# Recognition of the acetylase RimI by a helical minibinder

The target was ribosomal protein S18 acetylase RimI from Paenibacillus.

Target sequence: MTLNIRPTHPNDVLPLNALMHEYVVGFYNNPWPGDQAIELLIKNLLDQQIGVQFVAEQEGELIGFATLYFTYSTMKANRVAIMNDLFVTEACREGEAEAKLFEHCQQYTREHGCAYMSWITAATNERAQQLFERLGAARGTWVNYSIT

Starting sequence of the 90-residue minibinder: SNAFDELLAALSREEFRTLLRLTMRARKQYRELVRYRKRHPGSGNGRVERAIEELRRIRRKIKEAFQDGDADAARRAARELERLLERLDQ

Co-folded model of the target and the binder:
């Protein structure tokens, strides 16, 4: 089975919107932001300015995606990439797609001169934590806070 | 404007929402068929293989309609997909 990792194209908007629904609602059980809000987000990432999305495609189906957002590190005085999303459909999660998407994000980050790529995962998500450690990621020491 | 923007301008919001919901159903049905095939290797499931192939073909038609900015092609593919999904639900 040929797996293709690539940036998004405009003709991905429909299947990627559906895949992101599976991620937001199906996987995380979060409220859906709305079809138009997600369509706009996908569109705004097509030019790779504020971030970039990649898809994993197998036999013409999108089976996974990743989202990088760009920001800055004051300590490095340089751009950094935040891997905000990394998702593969459950049926394909035991294959190579998740690692290939991760590696593609990592390669993109290096090639575009970012100081590093960082992300967070749930403390209870042992499968993801084990995957990232096998791929060579260093666990951080900072505590993450948010306020609404 | 690019073909994607032209397609969005030509489709109503309701039409796009319908196409999105059909795509979600198609993705679910496709995965169920592939999972069934995996669990029953060598079962001679010509119906399952044909359904998988039909879903792939319609998915390609929809992708091409978006690439071409062709709203009428998108509408035709949506109707075809809806009919296929109704058959598979029976």
């Amino acid at each position: 089975m040929t797996l293709n990792i690539r940036p998004t194209h405009p003709n991905d908007v429909l299947p990627l919107n559906a895949l992101m629904h599976e991620y937001v609602v199906g996987f995380y059980n979060n409220p859906w932001p709305g079809d138009q809000a997600i369509e706009l987000l996908i569109k705004n990432l097509l030019d790779q300015q504020i971030g970039v999305q990649f898809v994993a495609e197998q036999e013409g189906e999108l089976i996974g995606f990743a989202t990088l957002y760009f920001t800055y590190s004051t300590m490095k005085a340089n751009r950094v990439a935040i891997m905000n999303d990394l998702f593969v459909t459950e049926a394909c999660r035991e294959g190579e797609a998740e690692a290939k998407l991760f590696e593609h994000c990592q390669q993109y980050t290096r090639e575009h001169g970012c100081a590093y790529m960082s992300w967070i995962t749930a403390a209870t998500n042992e499968r993801a934590q084990q995957l990232f450690e096998r791929l060579g990621a260093a666990r951080g020491t900072w505590v993450n806070y948010s306020i609404t | 404007s690019n073909a994607f923007d032209e397609l969005l301008a030509a489709l109503s919001r309701e039409e796009f929402r319908t196409l999105l919901r059909l795509t979600m159903r198609a993705r679910k049905q496709y995965r169920e068929l592939v999972r069934y095939r995996k669990r029953h290797p060598g079962s001679g499931n010509g119906r399952v293989e044909r359904a998988i192939e039909e879903l792939r073909r319609i998915r390609r038609k929809i992708k091409e309609a978006f690439q071409d900015g062709d709203a009428d092609a998108a509408r035709r593919a949506a109707r075809e997909l809806e009919r296929l999904l109704e058959r598979l639900d029976q």

All structures and binding outcomes described here were computed, and none was measured by experiment.

## Polar contacts of helices 2 and 3

The first candidate carried R59N, in helix 3 of the binder. R59 had hydrogen-bonded to the backbone of target E59 and G60 and rested against G60 and E61 in the same loop. Predicted affinity decreased, so the starting design remained the baseline. N59 formed a hydrogen bond to target E61 but lost the other contacts, probably because asparagine was too short to lie along this acidic loop.

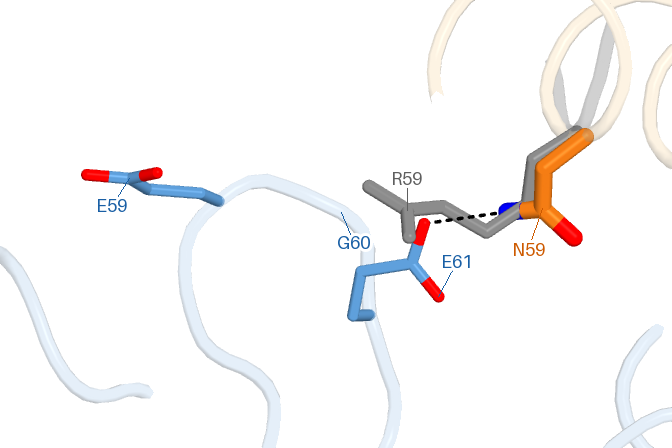
R59N is shown beside target E59, G60 and E61, with the old side chain in gray, the new one in orange and target residues in blue. Dashes in these pictures mark polar contacts in a single prediction; the text counts only contacts that most of the models share.

In helix 2, R17S replaced an arginine that only grazed target D35. The predicted effect was positive, and this candidate became the baseline. S17 hydrogen-bonded to D35, while binder R31 gained a salt bridge with target E61. A short side chain bearing a hydroxyl may have suited the distance to D35 better than a long, flexible one, despite the arginine's complementary charge.

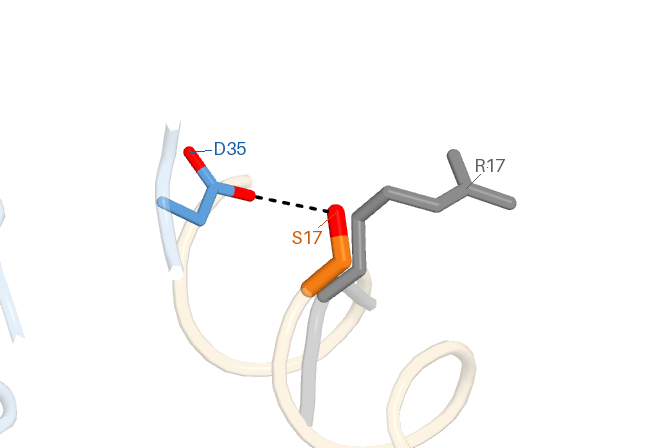
R17S is shown next to target D35.

The helix 3 mutation K63R altered a lysine that made only marginal contact with target E57 in this baseline. Predicted affinity was essentially unchanged, and the lysine stayed. R63 lay against target N11 and formed a salt bridge with D12, and binder L8 gained contact with target K43. The arginine also came close to the positive charge of target R6, which may have offset those gains.

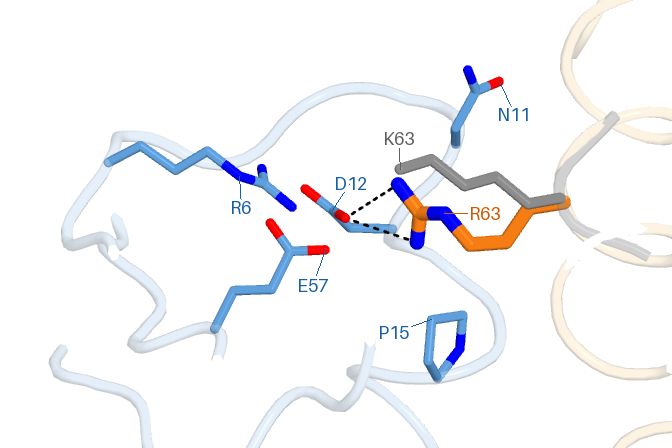
K63R is shown among target R6, N11, D12, P15 and E57.

## Around target L14, A18 and the acidic loop

L19F enlarged a helix 2 side chain that sat against target L14. By the model, the candidate was about as likely to bind as the baseline, and it was set aside. F19 met the same target leucine, and binder L8 again picked up target K43. Either hydrophobic side chain appeared able to cover L14, with no evident advantage from the ring.

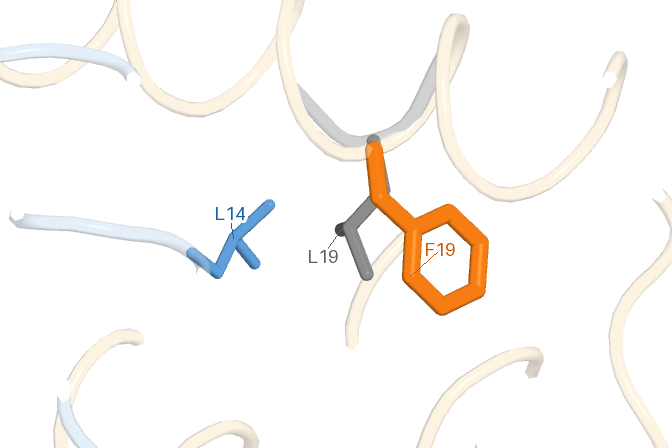
L19F is shown against target L14.

R59V put a small, branched side chain in place of the helix 3 arginine that engaged the target loop from E59 to E61. Predicted affinity was lower, and R59 was retained. Valine made no stable contact with the target. Together with R59N, this suggested that the site favored arginine's reach, hydrogen-bond donors and positive charge, although the two mutations did not separate these properties.

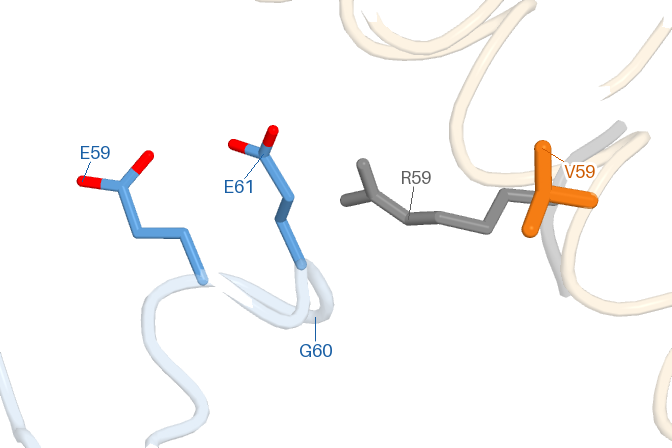
R59V is shown with target E59, G60 and E61.

The next candidate introduced M24Y in helix 2, where methionine nestled against target A18 and H21. The predicted effect was negative, and the mutation was dropped. Y24 only brushed those residues. Binder S17 lost its hydrogen bond to target D35, binder L20 lost contact with target A18, and binder K63 approached the like charge of target R6, although binder F16 gained target V13 and E39. The rigid ring probably fitted less well than flexible methionine and shifted the neighboring contacts.

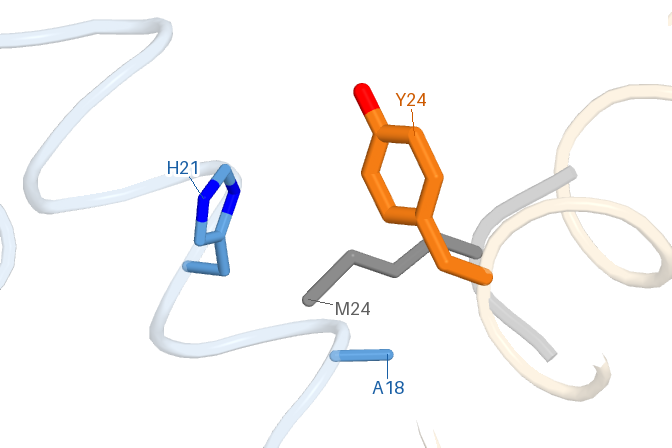
M24Y is shown alongside target A18 and H21.

## Helix 4 and the contacts near target E39 and N11

A78G removed a methyl group from helix 4, at a position with no persistent target contact. Predicted affinity increased, and G78 joined S17 in the baseline. The glycine did not engage the target either. Elsewhere, binder F16 gained contact with target E39, binder F66 took over from binder Q67 in packing against target N11, and binder K63 moved near target R6. These shifts did not clearly explain the gain. Glycine usually destabilizes helices, so an indirect adjustment of the fold was only one possibility.

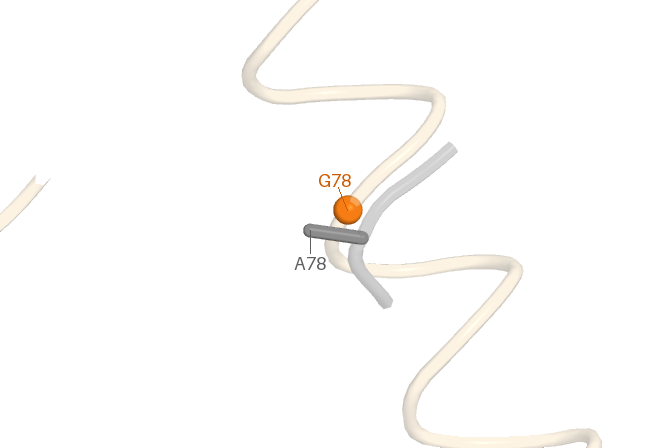
A78G is shown with no target residue close enough to be drawn.

F16E placed a carboxylate in helix 2, where the phenylalanine ring had leaned on target L14 and E39. The model rated this candidate far less likely to bind, and F16 was kept. E16 gave up that packing and brought its negative charge close to E39. Nearby contacts also rearranged: among other changes, binder T23 and R27 reached target A18, binder L8 lost target E39, and the salt bridge to target E61 passed from binder R31 to R59. Loss of hydrophobic cover combined with charge repulsion was the likely cause.

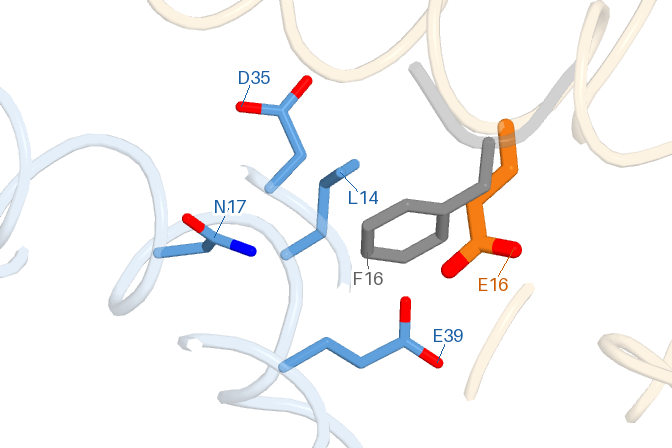
F16E is shown with target L14, N17, D35 and E39.

K63R was tried again on the updated baseline, in which the lysine touched target N11, formed a salt bridge with E57 and sat near R6. The predicted effect was neutral, and the baseline stood. R63 preserved all of these relationships and added a salt bridge with target D12. An extra ion pair may have been worth little here, since charged groups must give up favorable interactions with water to form one.

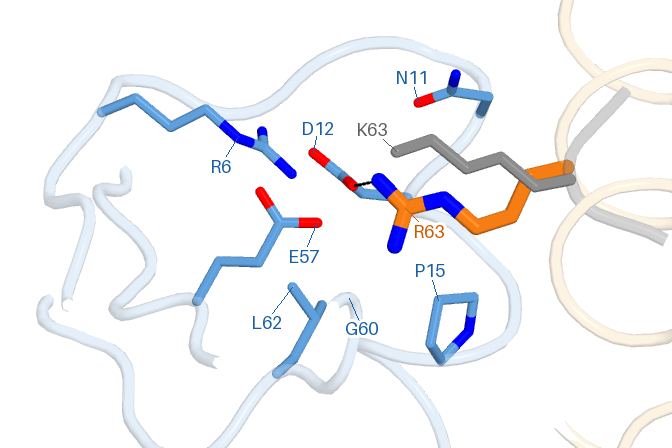
K63R is shown amid target R6, N11, D12, P15, E57, G60 and L62.

## Target P10, V13 and nearby polar residues

In helix 1, F4L exchanged an aromatic ring that contacted target P10, V13 and K43 for a smaller aliphatic group. Predicted affinity was higher, and the mutation was carried forward with R17S/A78G. L4 kept P10 and V13 but no longer reached K43. Target Q36 meanwhile gained a backbone hydrogen bond with binder R13 and a hydrogen bond with binder S17. The smaller residue may have allowed helix 2 to settle more favorably against the target.

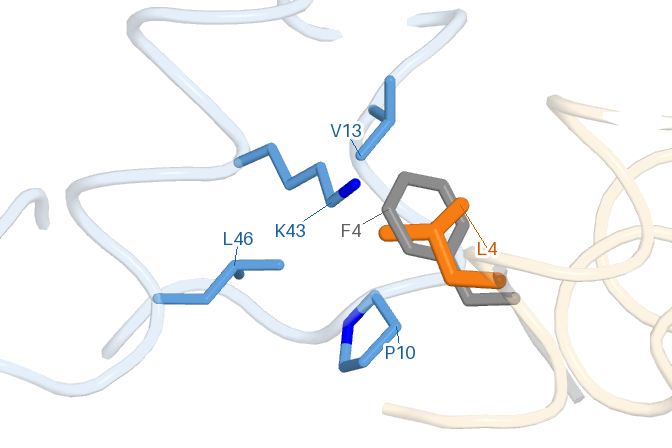
F4L is shown facing target P10, V13, K43 and L46.

With L4 in place, another candidate revisited K63R. The lysine still lay against target N11, paired with E57 and stood close to R6. Predicted affinity hardly moved, and the mutation was not adopted. R63 added a hydrogen bond to N11 and paired with target D12 instead of E57, while remaining near R6. Across these baselines, lysine and arginine seemed interchangeable at this patch of mixed charge.

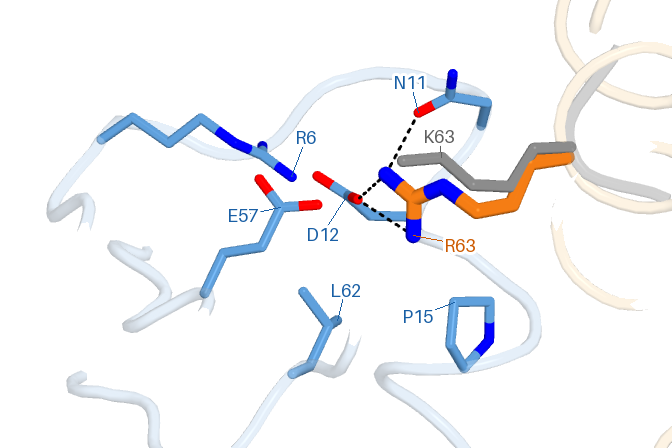
K63R is shown near target R6, N11, D12, P15, E57 and L62.

R13D reversed the charge of a helix 2 residue that rested on target Q36 and shared a backbone hydrogen bond with it. The candidate was neither more nor less likely to bind, by the model, and R13 remained. D13 reproduced both interactions, which suggested that neither depended on the charge of the side chain.

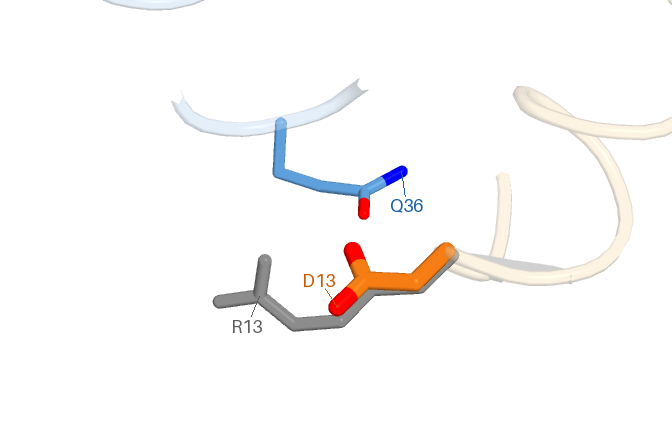
R13D is shown beside target Q36.

## The L14 patch and its margins

I62A shortened a helix 3 isoleucine that had only a glancing contact with target L14. Predicted affinity decreased sharply, and the baseline was retained. The model could not place this candidate on the target with confidence, so no new contacts could be assigned. So slight a direct contact was unlikely to explain the loss. More plausibly, I62 supported the packing of the binder's own helices and thereby the shape of its binding face.

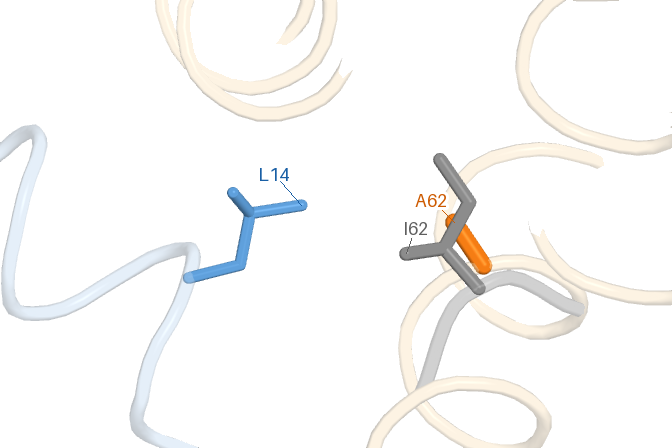
I62A is shown near target L14, with the variant laid onto the earlier design's pose.

Further along helix 3, Q67V replaced a glutamine that hydrogen-bonded to target N11. There was no appreciable change in predicted affinity, and Q67 stayed. Valine packed against N11 instead. The hydrogen bond may have contributed little, or the new packing may have made up for it.

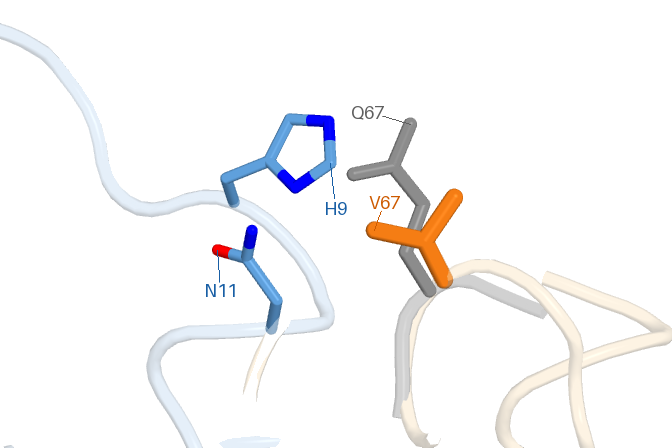
Q67V is shown with target H9 and N11.

R56N, also in helix 3, removed the charge from a residue that formed a salt bridge with target E59. Predicted affinity held roughly level, leaving the baseline as it was. N56 scarcely reached E59, so the salt bridge appeared dispensable. The same substitution at binder R59 had lowered predicted affinity, suggesting that backbone hydrogen bonds and close packing mattered more at this loop than charge pairing alone.

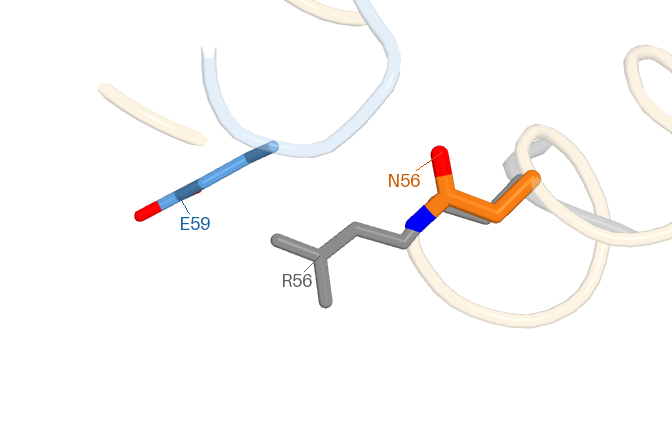
R56N is shown opposite target E59.

L19P introduced proline into helix 2, at the binder leucine that lay against target L14. The predicted effect was strongly negative, and the leucine was kept. No reliable binding arrangement emerged. Because phenylalanine had been tolerated here, the likely problem was proline's effect on the backbone: it lacks the amide hydrogen needed for helical hydrogen bonding and can bend a helix. Reduced cover of L14 may also have contributed.

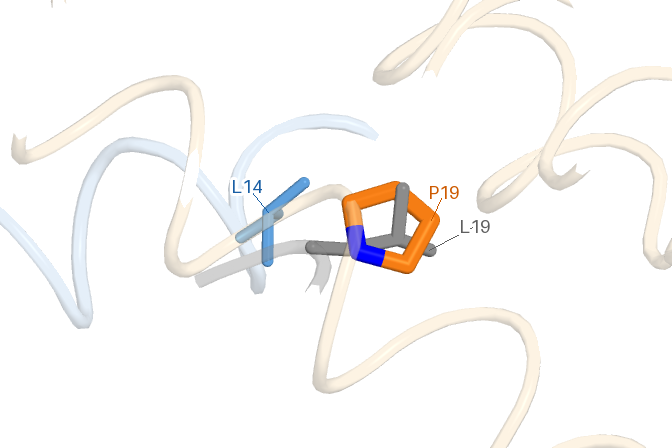
L19P is shown by target L14, with the variant superimposed on the earlier design's pose.

## The interface as a whole

The best design overall carried F4L/R17S/A78G. By the model, it was far more likely to bind than the starting design, and its interface was predicted with confidence.

Final sequence: SNALDELLAALSREEFSTLLRLTMRARKQYRELVRYRKRHPGSGNGRVERAIEELRRIRRKIKEAFQDGDADAARRAGRELERLLERLDQ

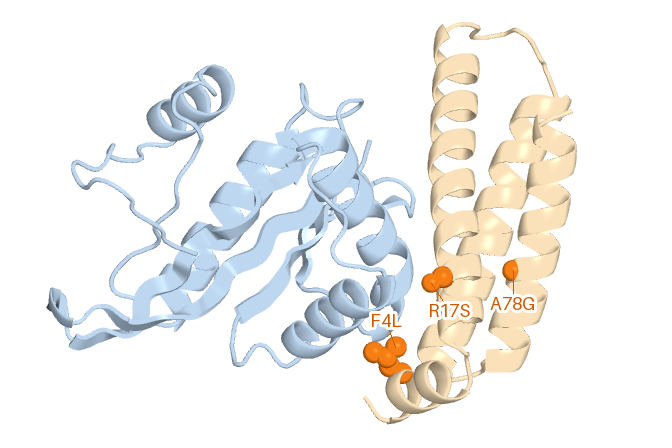
The whole final complex is shown with the target in pale blue, the binder in pale orange and the side chains that differ from the start as orange spheres.

The predictions favored a hydrophobic surface around target L14, with phenylalanine at binder position 16, leucine or phenylalanine at 19, and the bulk of isoleucine at 62. Binder L20, T23 and F66 also met L14 but were never varied. On the flanks, the model preferred leucine to phenylalanine at binder position 4, against target P10 and V13, and methionine to tyrosine at 24, against target A18 and H21.

Among polar contacts, the predictions favored serine at binder position 17, hydrogen-bonded to target D35 and Q36, and arginine at 59, reaching the backbone of the acidic loop. Binder positions 13, 56, 63 and 67 tolerated the alternatives tried, while the salt bridges of binder D5, R21, R27 and R31 went untested. Glycine was preferred at binder position 78, for reasons the contacts left unclear.

For predicted affinity, the binder changes to avoid were a short side chain at 59, tyrosine at 24 and, above all, a negative charge at 16 beside target E39, truncation of I62, or proline at 19 within helix 2.